Mutating an antibody Fv against a DUF5666 protein

The starting design was an antibody Fv set against a sheet and neighbouring loops of a DUF5666 domain-containing protein from a Solirubrobacterales bacterium. All structures and binding effects here were computed, not measured.

Target sequence: MKRIAALAATATVLAIPAAAQANTIDQEGFIAGDKSATVRLRVKVTNGEAKKIGGFRVKNVEANCGKKVIRIQLTALVPVKVESDGGFKVRLPDGDGGVLRISGNVEDSGHSTVGSLKTNDFKAGDMTCMVSKQRFTTASN

Starting design: VH: QVQLVQSGAEVKKPGSSVKVSCKASGYTFNVYSIHWVRQAPGQGLEWMGWIFIFDGYTQYNEKFKGRVTITADKSTSTAYMELSSLRSEDTAVYYCAREGFYRDYWGQGTTVTVSS VL: DIQMTQSPSSLSASVGDRVTITCKASQNIKKWLAWYQQKPGKAPKSLISSANKLQSGVPSRFSGSGSGTDFTLTISSLQPEDFATYFCQQDLPPPWTFGQGTKVEIK

Predicted structure:
Amino acid sequence: MKRIAALAATATVLAIPAAAQANTIDQEGFIAGDKSATVRLRVKVTNGEAKKIGGFRVKNVEANCGKKVIRIQLTALVPVKVESDGGFKVRLPDGDGGVLRISGNVEDSGHSTVGSLKTNDFKAGDMTCMVSKQRFTTASN
Amino acid sequence: QVQLVQSGAEVKKPGSSVKVSCKASGYTFNVYSIHWVRQAPGQGLEWMGWIFIFDGYTQYNEKFKGRVTITADKSTSTAYMELSSLRSEDTAVYYCAREGFYRDYWGQGTTVTVSS
Amino acid sequence: DIQMTQSPSSLSASVGDRVTITCKASQNIKKWLAWYQQKPGKAPKSLISSANKLQSGVPSRFSGSGSGTDFTLTISSLQPEDFATYFCQQDLPPPWTFGQGTKVEIK
Repeated sequence: MKRIAALAATATVLAIPAAAQANTIDQEGFIAGDKSATVRLRVKVTNGEAKKIGGFRVKNVEANCGKKVIRIQLTALVPVKVESDGGFKVRLPDGDGGVLRISGNVEDSGHSTVGSLKTNDFKAGDMTCMVSKQRFTTASN
Repeated sequence: QVQLVQSGAEVKKPGSSVKVSCKASGYTFNVYSIHWVRQAPGQGLEWMGWIFIFDGYTQYNEKFKGRVTITADKSTSTAYMELSSLRSEDTAVYYCAREGFYRDYWGQGTTVTVSS
Repeated sequence: DIQMTQSPSSLSASVGDRVTITCKASQNIKKWLAWYQQKPGKAPKSLISSANKLQSGVPSRFSGSGSGTDFTLTISSLQPEDFATYFCQQDLPPPWTFGQGTKVEIK
């Protein structure tokens, strides 16, 4: 269930004068210490250097809703810049007071990623929930 | 090839401490967590704790909390587990393991013997 | 903490036999259970995650089933290399807990 809305921005990568060669590398992995919660993402690599990260899909991650603990899906589809040291930060409001934060490092020329994600309080139906800091590892293949 | 190579066997007296090392190779050490699990002779596996290398976050089994410390040195790609106030029931093979999405990778084990 | 209880603690079987090992959790863990194989003097090897997800490189004669509190590892046709000890593990948030093991011996 998607409760923190992410705006998917599709940038047409057109009119590039054929100088750069860009790849998209799919990565898959998990919440550290909880293999049942999975993470997928994409890294755009240009000339062997990670440039953008996005397409986050996090399944079965634990959310605390007062006395109740549930498992949810989070998405963060809008690509963000990967810094020259591999670092990235994502802040995605859901439009209803909730904010998803993801940060970390892309490693291995776009073939692995390590980081964390969390939310503030967000609404899930009649519940108020939050995802405490979750650590994740992903890799290609 | 992912490899985890552990330090050699140890013989210790009760009340002392042991520090076992786990040197990783074949992957970017920063990206994955390292877990520690022990196995007493003729017994099952017992989880001790883990470290998320990227930010140093640790969590320990309550049974060992207060006696176990898990650390890592990113510059040498080495994780460590130190167990203090050793008792005879701490005699076991100690394993490090790298948790992976598709499979875990385990070190060869380090035998720690605690005897008077 | 979630306790994991395996049965039997040991069994004898012949090559070609169907072998079944069970694991019971002290609380509902849904499908979040892993199976490991361990041979003498060796580190454990992951076989199955999420109750029934076969790990890469593991032969298809291995399968897992169950949910909630009751889980089963099945070897459909035992091979010589399958004589080992098998452990279940609860792999929800730590602490991880393991079954006490089931030793599979040659008859």

Binder residues are marked HC (heavy chain) or LC (light chain), and unmarked residues are the target's. Numbering runs sequentially along each chain.

CDR-H2 lay over Val114 and Arg135, CDR-H1 reached Glu107, Asp108 and Thr137, and CDR-H3 covered Glu28 to Phe30 and Lys35. The light chain touched the loop at Gly33 and Ser36. This design was the first incumbent, the running best on which each trial was built and against which it was judged.

Trial 1, HC Phe52Tyr with HC Phe54Pro, was predicted to impair binding. In CDR-H2, HC Phe52 had rested against Ala32, Val114, Arg135 and Phe136. Tyrosine added hydrogen bonds to the backbone of Gly115 and Phe136 but left Val114. Proline kept Val114 while giving up Gly104 and Asn105, and the HC Asp55 salt bridge to Lys133 disappeared. The new hydrogen bonds apparently did not repay these losses.

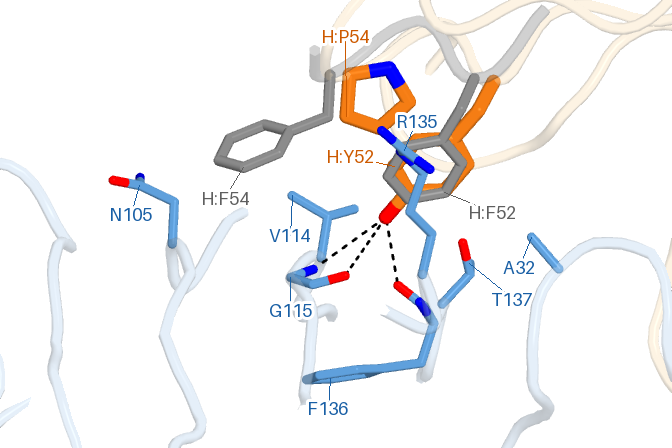
HC Phe52Tyr and HC Phe54Pro near Val114, Gly115, Arg135 and Phe136, with old side chains gray, new ones orange and target residues blue. Here and below, any dashes link polar atoms that lie close in one sampled model; the description keeps to bonds found in a majority of the models.

Trial 2, HC Asn30Leu with HC Asp104Ser, was a far poorer predicted binder. HC Asn30 had only grazed Glu107 and Val114, whereas HC Asp104 in CDR-H3 had formed a salt bridge with Lys35. Losing that charge pair may have mattered, but the variant had no reliable pose to examine.

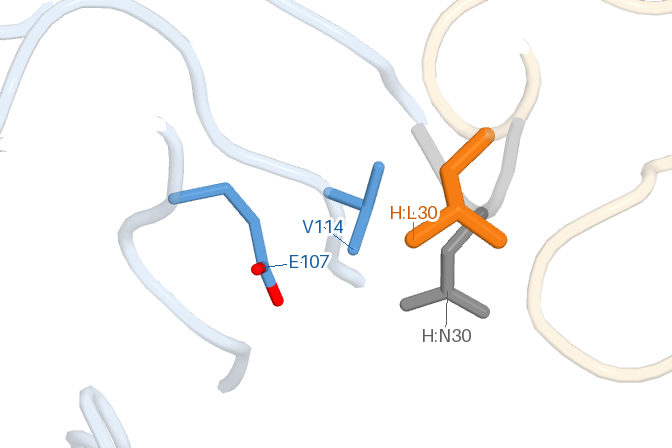
HC Asn30Leu beside Glu107 and Val114.

In trial 3, HC Tyr57Val and HC Glu99Ala were predicted to diminish binding. Valine still met Arg135, as the tyrosine had, but alanine in CDR-H3 lost the glutamate's contact with Phe30 and scarcely reached Lys35. The bridge from HC Asp55 to Lys133 also went. The smaller side chains probably covered the surface less well.

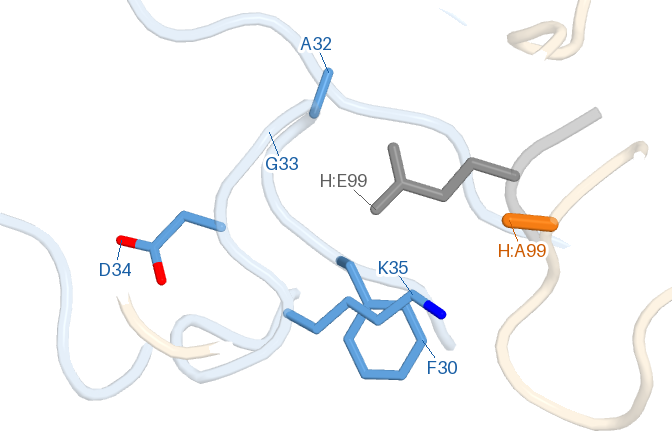
HC Glu99Ala with Phe30 and the Ala32 to Lys35 loop.

Trial 4 paired HC Tyr57Gly with HC Tyr102Trp and gave a poorer predicted binder. Glycine, with no ring to lay along Arg135, nearly lost that contact. Tryptophan left Asn141, the tyrosine's partner, and only brushed Glu28, so its extra bulk seemed to buy little.

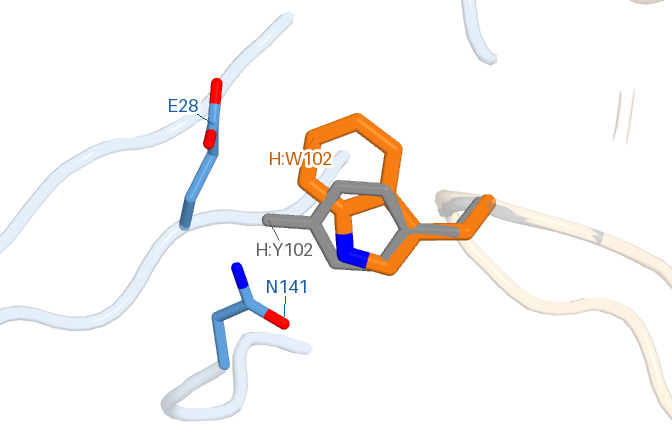
HC Tyr102Trp with Glu28 and Asn141.

With HC Phe54Arg and HC Tyr102Met, trial 5 left predicted binding about the same. Arginine kept the phenylalanine's contacts with Gly104 and Val114, added Gly115 and hydrogen-bonded to Asn105. Methionine gave up Asn141 and hardly touched Lys35, while LC Trp96 gained Gly33. Arginine's long aliphatic stem plausibly stood in for the ring, although gains and losses may have cancelled. The incumbent stayed.

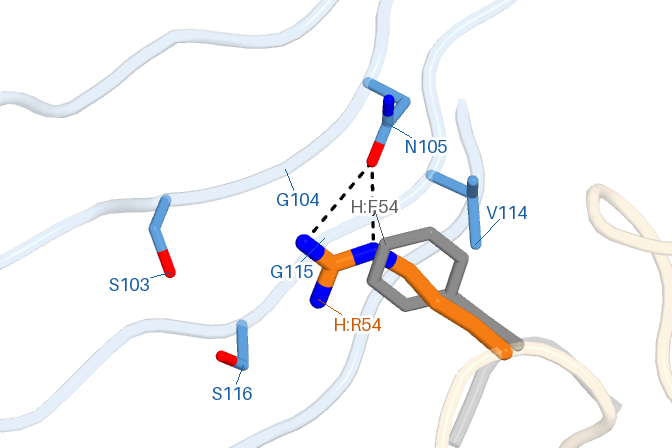
HC Phe54Arg among Gly104, Asn105, Val114 and Gly115.

HC Val31Leu and HC Phe52Met, in trial 6, were predicted to impair binding severely. HC Val31 in CDR-H1 had fitted against Glu107 and Ser112, with its backbone hydrogen-bonded to Thr137. No dependable pose emerged. Leucine may have crowded that spot, or flexible methionine may have been a poor substitute for the flat ring by Ala32 and Val114.

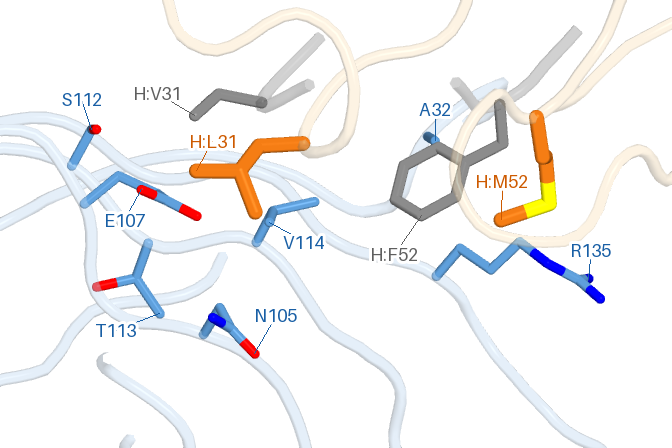
HC Val31Leu and HC Phe52Met laid onto the earlier design's pose, near Glu107, Ser112, Val114 and Arg135.

Trial 7 combined HC Asp55Asn with HC Tyr57Glu and was a much poorer predicted binder. HC Asp55 had formed salt bridges with Lys133 and Arg135, and HC Tyr57 had lain against Arg135. The Fv moved to a different pose, with the asparagine on Leu92 and the glutamate on Val78. An acid two positions along evidently could not make up for the original charge and ring.

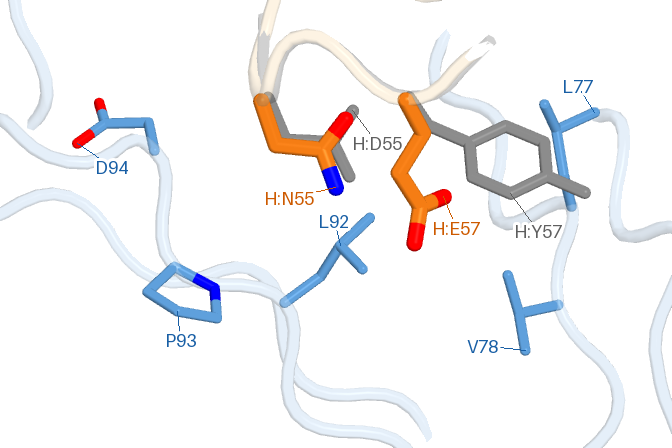
HC Asp55Asn and HC Tyr57Glu near Val78 and Leu92, with the old binder laid onto the new pose.

In trial 8, HC Val31Thr with HC Asp55Leu was predicted to diminish binding greatly. The pose changed again: threonine met Ile72 and made a backbone hydrogen bond with Gln73, and leucine lay against Leu92 and Asp94. Threonine is close to valine in shape, so the missing charge beside Lys133 and Arg135 seemed the likelier cause.

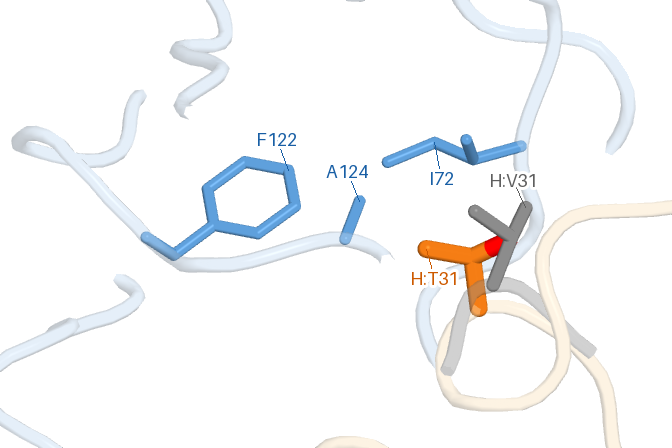
HC Val31Thr near Ile72, Phe122 and Ala124, with the old binder laid onto the new pose.

Trial 9, HC Phe52Gln with HC Phe54Leu, produced a far poorer predicted binder. Both phenylalanines had flanked Val114, and both replacements ended up on Pro79 in another pose. Removing the rings together probably took away the nonpolar surface that held CDR-H2 in place.

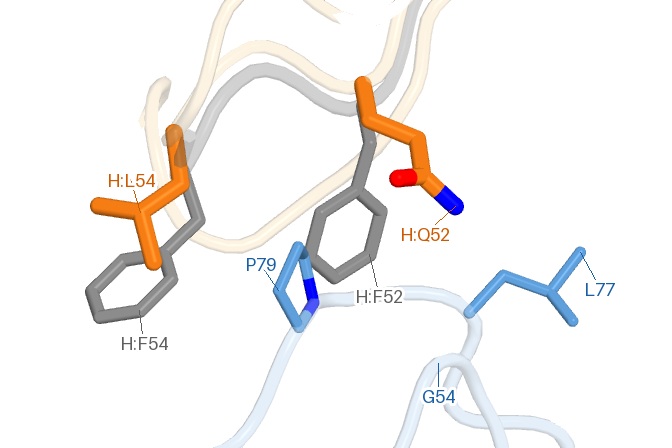
HC Phe52Gln and HC Phe54Leu near Leu77 and Pro79, with the old binder laid onto the new pose.

Trial 10 introduced HC Phe52Ile and LC Leu92Gly, which were predicted to impair binding sharply. The model could not settle on a pose. LC Leu92 in CDR-L3 had only skimmed Gly33 and Ser36, so suspicion fell mainly on HC position 52, where branched isoleucine may not have spanned Ala32 to Phe136 as the ring did.

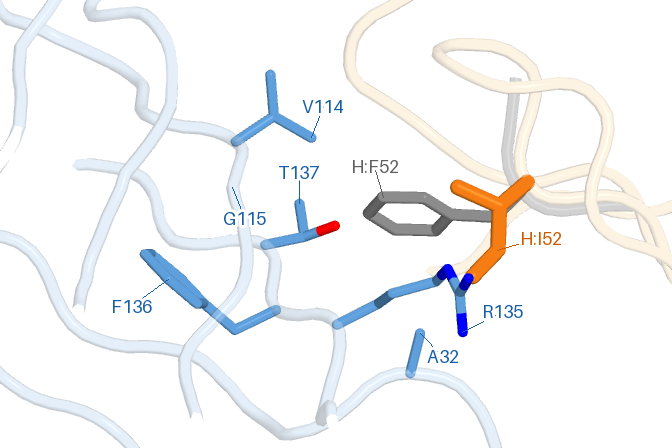
HC Phe52Ile laid onto the earlier design's pose, among Ala32, Val114, Arg135 and Phe136.

HC Asn30Thr and HC Phe101His, in trial 11, were predicted to improve binding. Threonine, like asparagine, only grazed Glu107 and Val114. In CDR-H3, histidine kept the phenylalanine's contacts with Gly29 and Phe30, traded Glu28 for Thr137, and hydrogen-bonded to the backbone of Phe30 and Thr137. A ring with polar nitrogens suits exposed strand backbone and was the likelier source of the gain, though it was not tested alone. HC Glu99 lost Phe30 and Lys35, so those contacts looked dispensable here. This variant became the incumbent.

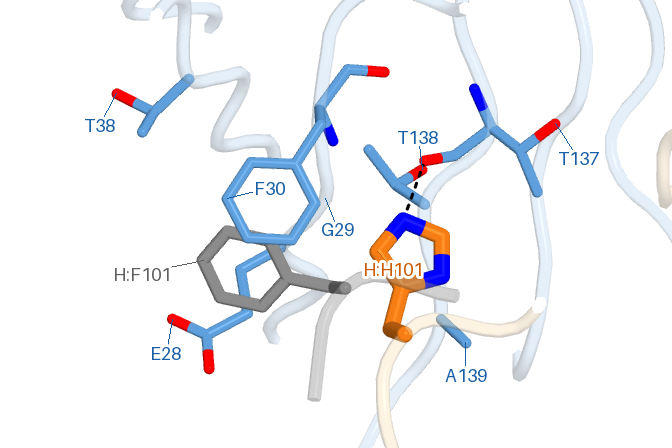
HC Phe101His among Glu28, Gly29, Phe30 and Thr137.

Trial 12, HC Thr28Ser with LC Leu92Glu, was a poorer predicted binder. Serine kept the hydrogen bond to Asp108 but, lacking threonine's methyl group, lost Glu107. Glutamate pressed closer than leucine to Asp34 and Lys35 and hydrogen-bonded to the Asp34 backbone. It also put a negative charge near the Asp34 side chain, and repulsion may have outweighed the added contact.

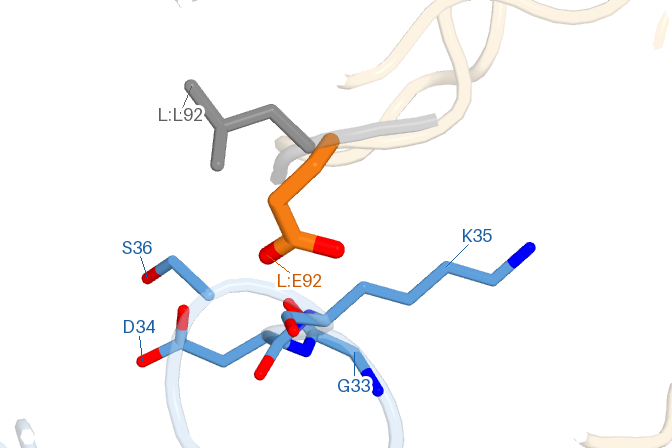
LC Leu92Glu beside Gly33, Asp34, Lys35 and Ser36.

In trial 13, LC Asn52Ser with LC Pro93Lys was predicted to boost binding. LC position 52 in CDR-L2 had no lasting target contact before or after, and lysine brushed Gly33 just as proline had. The neighbouring LC Leu92, however, gained a backbone-to-backbone hydrogen bond with Lys35. Removing proline's constraint may have let CDR-L3 settle against that loop. Both mutations passed into the new incumbent.

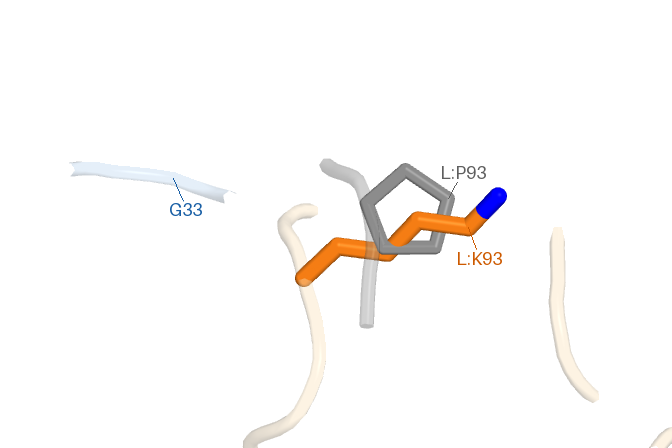
LC Pro93Lys near Gly33.

Trial 14, HC Asp55Ile with LC Leu92Pro, was predicted to diminish binding drastically, and no trustworthy pose remained. Isoleucine could not pair with Lys133 or Arg135. Proline replaced a leucine that by then lay against Lys35 and Ser36, and may have disturbed its backbone hydrogen bond. Either change could have been responsible.

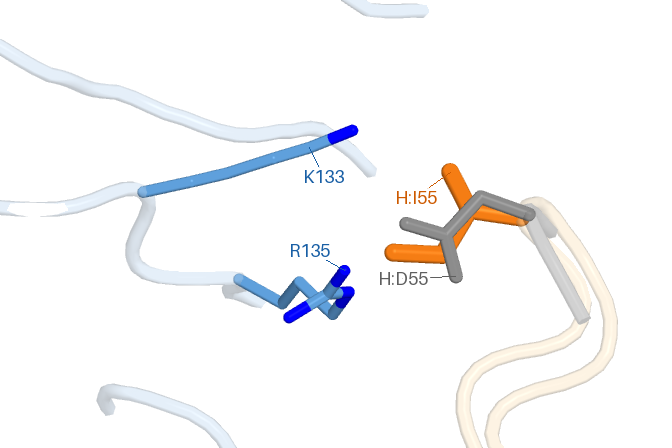
HC Asp55Ile laid onto the earlier design's pose, beside Lys133 and Arg135.

Trial 15, HC Ser33Pro with LC Gln55Asn, made no real difference to predicted binding. Neither position, in CDR-H1 and CDR-L2 respectively, held a steady target contact before or after. LC Asp91 lost its packing against Lys35 at no evident cost, and the incumbent was kept.

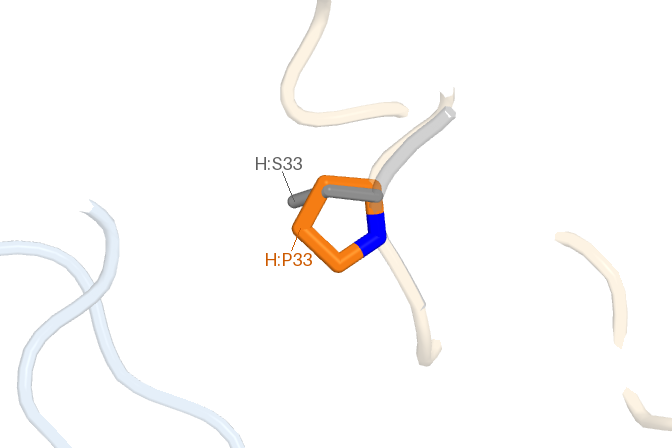
HC Ser33Pro, with no target residue close enough to be drawn.

The best design was the trial 13 variant, carrying HC Asn30Thr, HC Phe101His, LC Asn52Ser and LC Pro93Lys. It was a far better predicted binder than the start, with a confidently modelled interface.

Final design: VH: QVQLVQSGAEVKKPGSSVKVSCKASGYTFTVYSIHWVRQAPGQGLEWMGWIFIFDGYTQYNEKFKGRVTITADKSTSTAYMELSSLRSEDTAVYYCAREGHYRDYWGQGTTVTVSS VL: DIQMTQSPSSLSASVGDRVTITCKASQNIKKWLAWYQQKPGKAPKSLISSASKLQSGVPSRFSGSGSGTDFTLTISSLQPEDFATYFCQQDLKPPWTFGQGTKVEIK

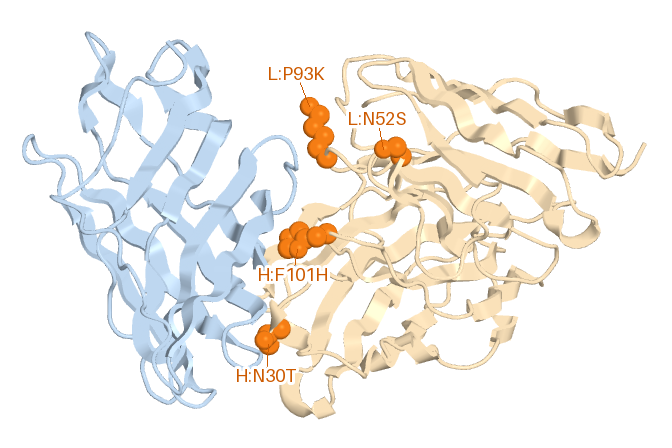
The final complex, with the target pale blue, the binder pale orange and side chains that differ from the start as orange spheres.

Mutations always came in pairs, so the preferences at single positions remained inferences. The predictions favored an interface anchored by CDR-H2, with phenylalanine at HC 52 against Ala32, Val114 and Phe136, aspartate at HC 55 between Lys133 and Arg135, and tyrosine at HC 57 along Arg135. HC 54 appeared to accept either phenylalanine or arginine over Gly104 and Val114.

Around that core, they favored threonine at HC 28 and valine at HC 31 by Glu107, and histidine at HC 101 bonding to the Thr137 backbone. In CDR-L3 they favored leucine at LC 92 and lysine over proline at LC 93, with LC Asp91 forming a salt bridge to Lys35 in the final model. The changes to avoid were losing the ring at HC 52 or the charge at HC 55, which always coincided with a lost or shifted pose, along with shrinking HC 57 and placing an acid beside Asp34.